Mutating a minibinder against an ecotin family protein

The target is an ecotin family protein from Synechococcales.

Target sequence: MAFAGLALGVLLAGQGAARAIPRLDLKPFPAAAAGERRWVIQLPGLLQPSPDPALSPHPADWRVELMVGRTMEVDCNHRRLGGSIKAESLKGWGYTIYRVTAPGPVASTLMACPPNEKPQQAFVTLGGGKPFVVPYNASLPIVLYAPADLEVRWRLWKAEKRQRPAQVL

Starting binder: MIEIEIKGTEKISDNEYKFEAKAKASEDEIQEAKNKVLDIVEKYLKENKLSEYYNYAVTIQQVSSKPDSKGRLEYLLTVSAYKRQQ

This is the structural model for those sequences.
């Protein structure tokens, strides 16, 4: 080591080369309001094709499911939280953000449960039982605003490779 | 000033390692905080001969609601590192 100060660029030693994740700039995205939290998800930039030959190798055939909810004890009745996720465009920039709207209390069916069935912990989501799915775009962060007492989860959907024909009737 | 605490690491599967870190940072420092966490993760992976887990996803959650005396909030960063052969 000839000289530790200048020639080594020591202050840059912590930078990873060729990371496949974009720089995060949150200046366009408003801070969360009181009672909300801002969640930021940066997707992997280099998705390798699935090794499963039944699944599509194309990155454009992946989707991201967004889930907002919390873990609670449930029985045989279906539970859901009030509210839904809504996509919004930020004024002046065209960036998409996501926001929980009309959050509300737990709703449940009122079925008689089998007498020997024990309650279990489950992640109960909002959105009326419909998945909220967005395109996979690793160039942009997913920015979601949710009530502070809720948790945000995400997972990938992968399309099948085979396209099946429809029938003309 | 950015403060970082690595909370833990976990092998999730043959294709994924997960890291959790807390950071105290102002909003303008979030990218720097992320880079510092990723530097630590990358170093850990190299030192343990796990360089094949190089493809990252990052989730950032604001944990505190009120800034400290230096205008910083507390964040939880979850880094998922995937193999290139997913």
């Amino acid at each position: 080591m000839a000289f530790a100060g200048l020639a080594l660029g020591v202050l840059l030693a912590g930078q990873g080369a060729a990371r496949a994740i974009p720089r995060l700039d949150l200046k366009p995205f408003p801070a969360a309001a009181a009672g909300e939290r801002r969640w930021v998800i940066q997707l992997p930039g280099l998705l390798q094709p699935s090794p499963d030959p039944a699944l599509s190798p194309h990155p454009a055939d992946w989707r991201v499911e967004l889930m907002v909810g919390r873990t609670m004890e449930v029985d045989c009745n279906h539970r859901r939280l009030g509210g839904s996720i809504k996509a919004e465009s930020l004024k002046g920039w065209g960036y998409t953000i996501y926001r929980v709207t009309a959050p509300g209390p737990v709703a449940s069916t009122l079925m008689a449960c089998p007498p020997n069935e024990k309650p279990q912990q489950a992640f109960v989501t909002l959105g009326g039982g419909k998945p909220f799915v967005v395109p996979y775009n690793a160039s942009l962060p997913i920015v979601l605003y949710a009530p502070a007492d809720l948790e945000v989860r995400w997972r990938l959907w992968k399309a099948e490779k085979r396209q099946r024909p429809a029938q003309v009737l | 000033m950015i403060e970082i605490e690595i909370k833990g690491t976990e092998k999730i599967s043959d294709n994924e390692y997960k890291f959790e870190a807390k950071a105290k940072a102002s909003e303008d420092e979030i990218q720097e905080a992320k880079n510092k966490v990723l530097d630590i993760v990358e170093k850990y992976l190299k030192e343990n001969k796990l360089s094949e887990y190089y493809n990252y996803a990052v989730t950032i959650q604001q944990v505190s609601s009120k800034p400290d005396s230096k205008g910083r909030l507390e964040y939880l960063l979850t880094v998922s590192a995937y193999k290139r052969q997913q």

All structures and binding outcomes here are computed predictions, not measurements.

What happens when the starting binder takes E to L at position 27, D to K at position 28 and Q to N at position 86?

Result: Predicted affinity decreases sharply, and the variant cannot be placed reliably on the target. Originally, E27 in the binder's helix forms a salt bridge with target R38, while D28 and the terminal Q86 graze target K27 and P51, respectively. Removing acids beside basic target residues may be the cost, though no mutation is tested alone.

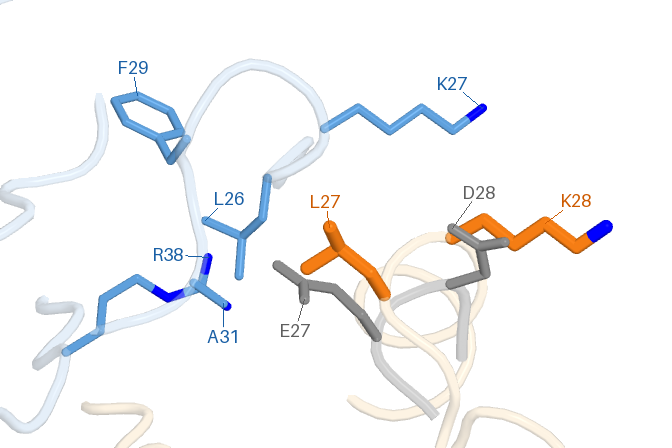
E to L at position 27 and D to K at position 28 near target K27 and R38, with old side chains gray, new ones orange and target residues blue. Here and below, any dashes link polar atoms that lie close in one sampled model; the text counts only contacts that most of the models share.

What does A to E at position 57, in the binder's third strand, do?

Result: There is a large decrease in predicted affinity, with no dependable binding pose. Binder A57 rests against target P44 and W154, a largely nonpolar spot that probably cannot accommodate a longer, charged side chain.

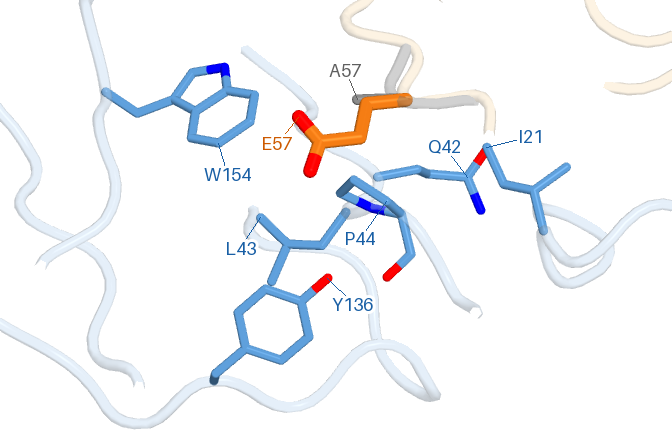
A to E at position 57, overlaid on the earlier design's pose, near target P44 and W154.

How does the binder fare with D to L at position 39 and N to D at position 55?

Result: Predicted affinity decreases, and the new pose is uncertain. Binder D39 starts with a salt bridge to target R19, which leucine cannot make. Binder N55 hydrogen bonds to the backbone of target G45 and L46, and aspartate lacks its amide donor. Either loss could matter.

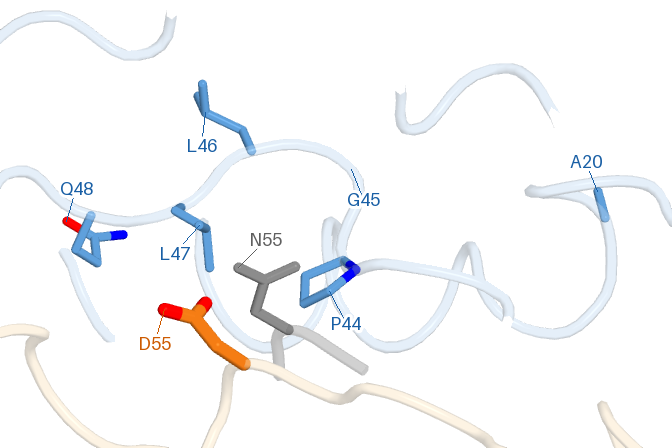
N to D at position 55, near target P44, G45 and L46.

What follows from Y to W at position 17, E to D at position 27 and V to E at position 63?

Result: Predicted affinity increases greatly, making this variant the running best. Binder position 17 has no lasting target contact either way. The shorter D27 gives up the salt bridge to target R38, and position 63 loses its backbone hydrogen bond to target R37. Elsewhere, binder I30 meets target L24, binder Y56 moves from target R19 to I21, and binder Q62 hydrogen bonds to the backbone of target A32. The gain may come from this resettling, but no single mutation can be credited.

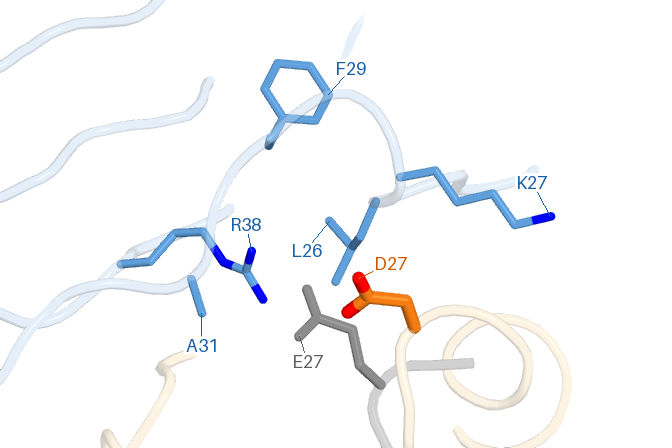
E to D at position 27, near target L26 and R38.

What about Q to T at position 31 with L to Q at position 38, both in the helix?

Result: Predicted affinity decreases steeply, and no trustworthy pose emerges. In the running best, Q31 lies against target R23 and hydrogen bonds to the backbone of target L24, while binder L38 leans on target R19. Threonine may be too short for that bond, and glutamine may suit the arginine's hydrocarbon stem less well than leucine.

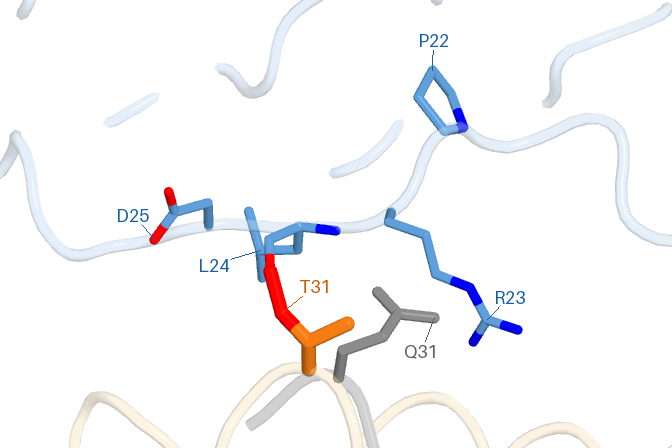
Q to T at position 31, near target R23 and L24.

How do I to P at position 6 and A to S at position 57 affect the design?

Result: Predicted affinity increases, and both mutations are carried forward. Binder position 6 stays off the interface. Serine keeps alanine's contacts with target P44 and W154, which suggests that it is small enough to fit where glutamate is not. However, binder N55 loses touch with target P44, and binder T59 loses its hydrogen bond to target W154, so the contacts do not explain the gain.

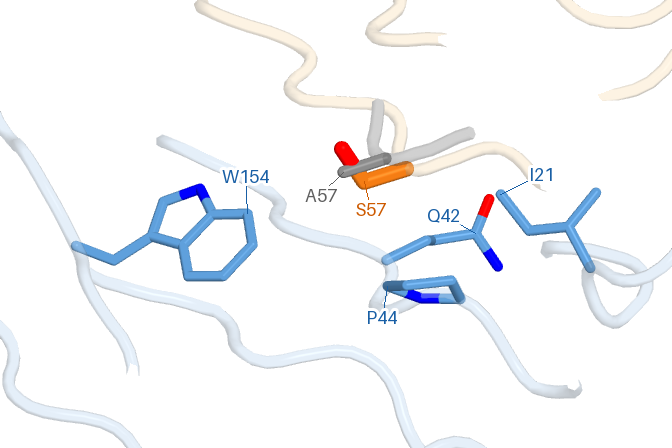
A to S at position 57, near target P44 and W154.

What comes of Q to N at position 61, E to A at position 63 and L to F at position 73?

Result: A large decrease in predicted affinity follows. Binder N61 still meets target W39, A63 brushes target R37, and F73 loses leucine's faint contact with target A31. Binder Q62 lets go of target A32, which may outweigh new hydrogen bonds from Q62 to target R38 and from binder T59 to target W154.

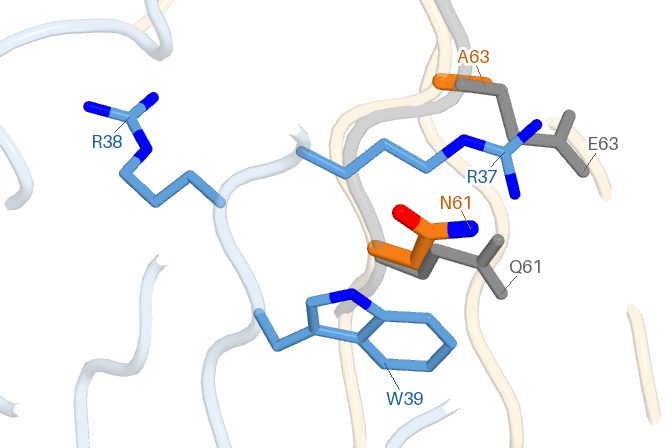
Q to N at position 61 and E to A at position 63, near target R37, R38 and W39.

What is the effect of E to R at position 42 and V to N at position 58?

Result: Predicted affinity decreases greatly. Binder E42 forms a salt bridge with target R19, whereas arginine only skims target I21. Position 58 keeps its backbone pairing with target Q42. The charge reversal is the likelier cause, although replacing a strand-favoring valine may contribute.

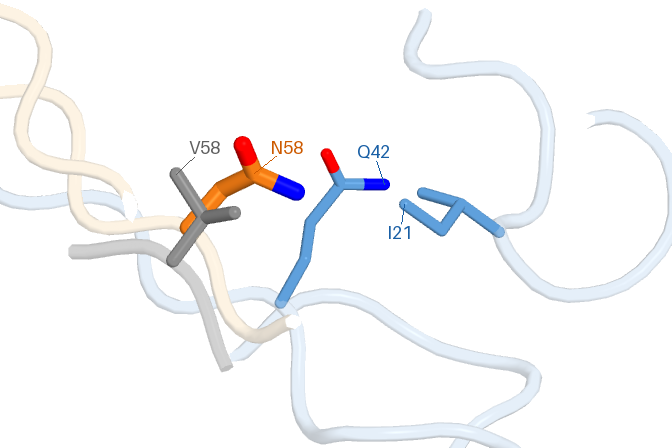
V to N at position 58, near target I21 and Q42.

How does the design respond to N to Q at position 35 and Y to H at position 56?

Result: Its predicted affinity decreases. Binder position 35 loses a marginal contact with target R19. Binder Y56 lightly touches target I21, Q42, L43 and P44, while the smaller histidine settles on I21 alone. The broader reach may be worth more, even with a new salt bridge between binder D28 and target K27.

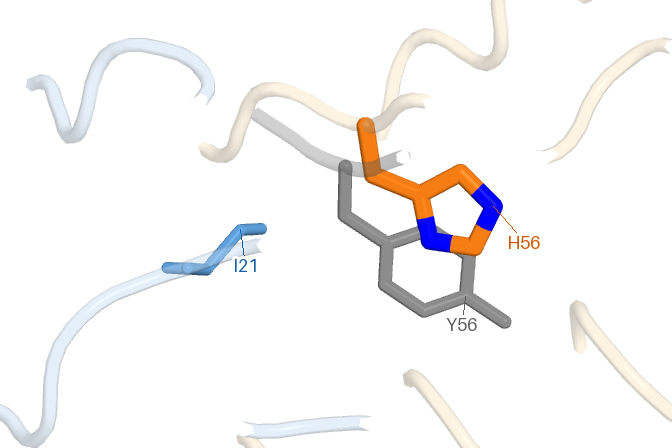
Y to H at position 56, near target I21.

What happens with Q to Y at position 31, D to E at position 39 and V to W at position 58?

Result: This combination decreases predicted affinity. Binder Y31 spreads over target I21, P22 and R23, and W58 adds packing against target Q42 while keeping its backbone pairing. But position 31 no longer hydrogen bonds to target L24, and E39 loses the salt bridge to target R19. Extra aromatic contact apparently does not repay these polar losses.

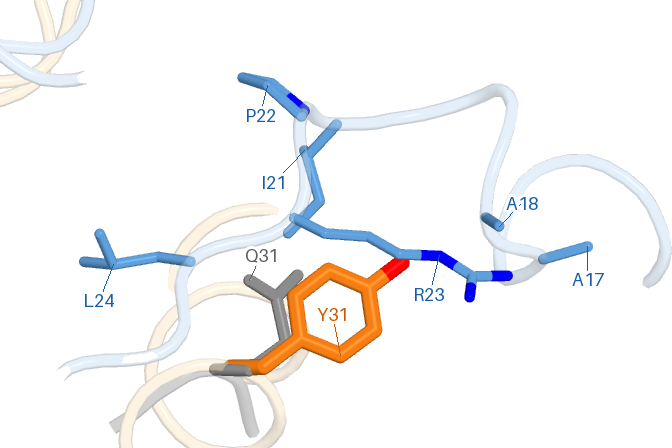
Q to Y at position 31, near target I21, P22, R23 and L24.

Where do I to Y at position 30, D to E at position 39 and N to I at position 55 lead?

Result: Predicted affinity decreases sharply. Binder Y30 keeps the contacts with target L24 and L26, but E39 again misses target R19, suggesting that length matters as well as charge. Binder I55 trades the hydrogen bond to target L46 for contact with target I21. Its neighbor Y56 now meets target L47, W154 and L156, while S57 leaves target P44, so this end of the strand seems to rearrange.

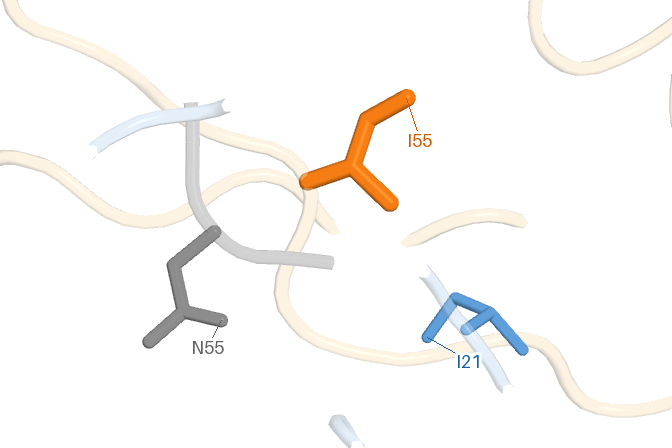
N to I at position 55 near target I21, with the old binder overlaid on the new pose.

What does L to F at position 73, in the fourth strand, do alone?

Result: Predicted affinity decreases. The ring sits more firmly against target A31, and binder T59 swaps contact with target W39 for a hydrogen bond to target W154. Binder Q62 loses its packing against target A32, as in the earlier variant containing F73, so the added bulk may disturb that contact.

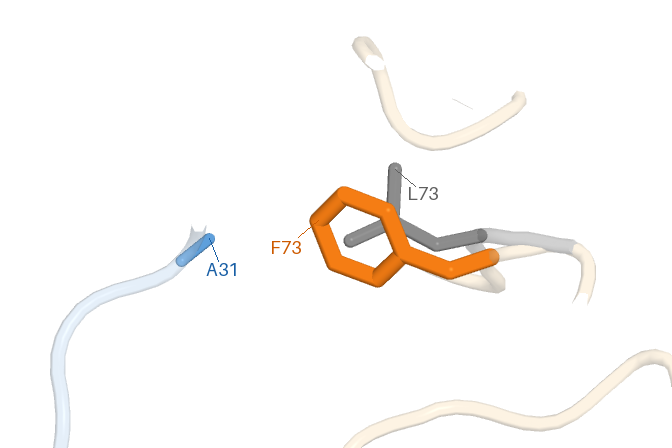
L to F at position 73, near target A31.

What about K to M at position 34, Q to R at position 62 and Y to D at position 75?

Result: The decrease in predicted affinity is large, and the binder shifts on the target. Binder K34 hydrogen bonds to target Q42 and the backbone of target P22, whereas methionine simply lies against target L24 and L26. Binder position 62 exchanges its bonds to target A32 and R38 for a backbone bond to target R37, and D75 loses tyrosine's bond to target R38. Together, the lost hydrogen bonds probably help fix the pose.

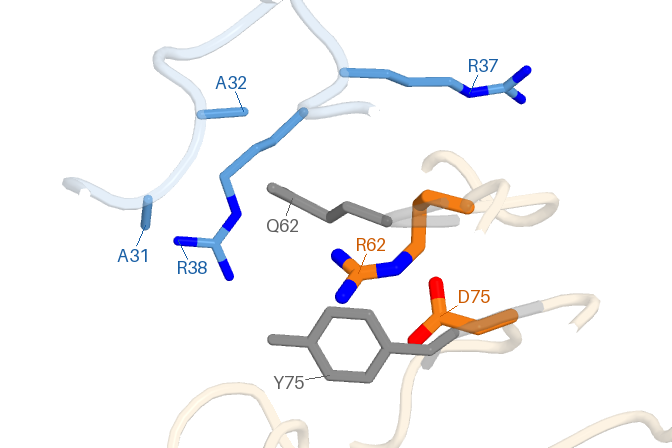
Q to R at position 62 and Y to D at position 75, near target A32, R37 and R38.

How does D to Y at position 39 fare by itself?

Result: Predicted affinity decreases greatly. The salt bridge to target R19 disappears, and tyrosine finds no stable partner. New contacts from binder L38 to target I21 and from binder E42 to target A17 do not compensate. This isolated mutation is the clearest sign that the aspartate matters.

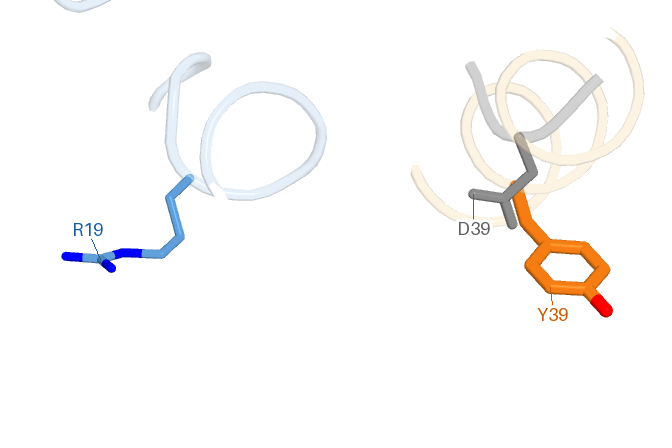
D to Y at position 39, near target R19.

What is the effect of A to L at position 21, in the binder's second strand?

Result: Predicted affinity increases, and the mutation joins the running best. Neither side chain makes lasting contact with the target, so the interface offers no explanation. Leucine might fill out the binder's own fold better.

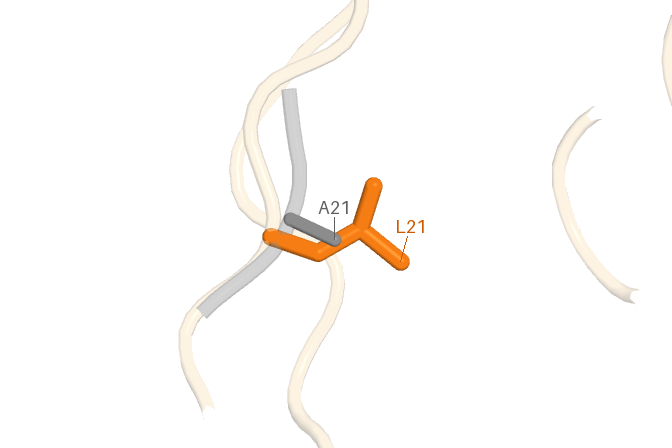
A to L at position 21, with no target residue near enough to draw.

What follows from I to V at position 30, Q to N at position 31 and Q to M at position 61?

Result: There is an increase in predicted affinity, and all three mutations are kept. Binder V30 holds target L26 but releases L24. Binder N31 picks up that contact while preserving the contact with target R23 and the hydrogen bond to the L24 backbone. Binder M61 touches target R37 and W39 as glutamine does, and binder R84 newly meets target Q48. A compact amide and a less polar partner for the tryptophan may both help, but their effects are not separated.

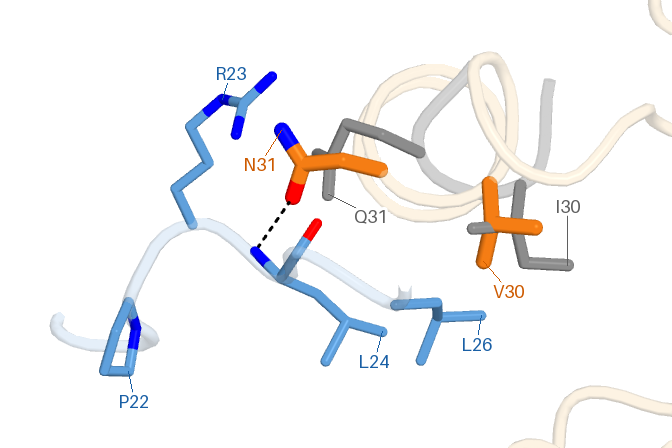
Q to N at position 31 and I to V at position 30, near target R23, L24 and L26.

What happens with I to F at position 60 and Q to D at position 62?

Result: Predicted affinity decreases steeply. Binder F60 adds packing against target L24 and V40, D62 gains a salt bridge to target R38, and both keep their backbone pairing. Yet position 62 abandons target A31 and A32, binder Y75 loses its bond to target R38, and binder N31 and S65 lose packing against target L24 and A34, respectively. The new contacts seem to displace a more useful network.

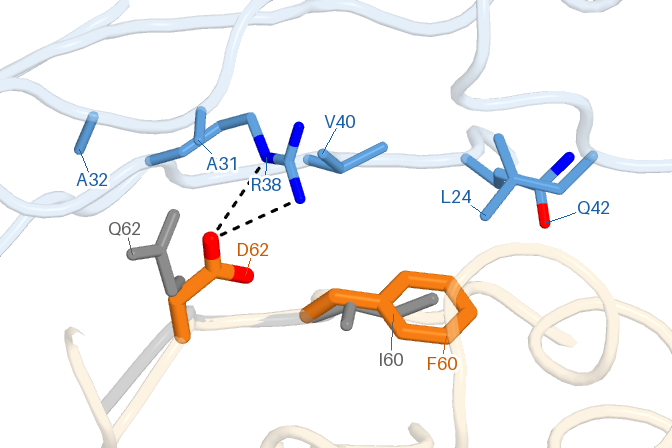
Q to D at position 62 and I to F at position 60, near target L24, A32, R38 and V40.

The overall best is the variant that introduces V30, N31 and M61, and it also carries P6, W17, L21, D27, S57 and E63. Its predicted affinity is far above that of the starting binder, and its interface is modelled with confidence.

Final binder: MIEIEPKGTEKISDNEWKFELKAKASDDEVNEAKNKVLDIVEKYLKENKLSEYYNYSVTIMQESSKPDSKGRLEYLLTVSAYKRQQ

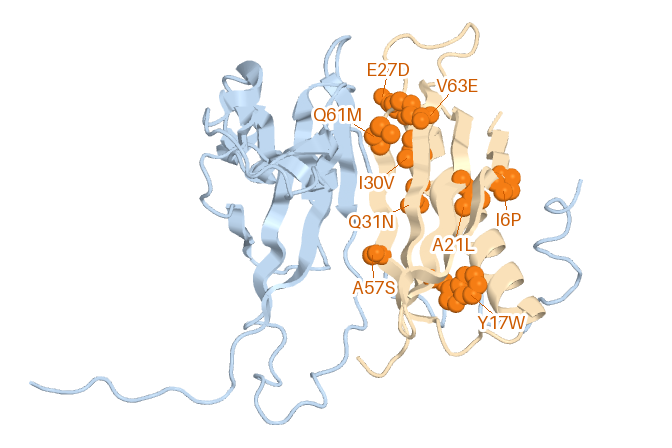
The final complex, with the target pale blue, the binder pale orange and side chains that differ from the start as orange spheres.

Against this target, the predictions favor a binder strand whose positions 58, 60 and 62 pair with the backbone of target Q42, V40 and R38. Along it, they favor asparagine at 55 for the backbone of target L46, a small residue at 57 against target P44 and W154, a long neutral side chain at 61 beside target W39, and glutamine at 62 reaching target A32. Nearby, binder Y75 supplies a hydrogen bond to target R38.

On the binder's helix, they favor L38, D39 and E42 around target R19, with the strongest evidence for aspartate at 39. They also favor an aliphatic residue at 30 against target L26, an amide at 31 for the backbone of target L24, and lysine at 34 for target P22 and Q42. Many of these preferences are inferred from combined mutations. The predictions disfavor glutamate at 57, phenylalanine at 73, removing the helix's acids near basic target residues, and trading well-placed polar bonds for bulkier packing.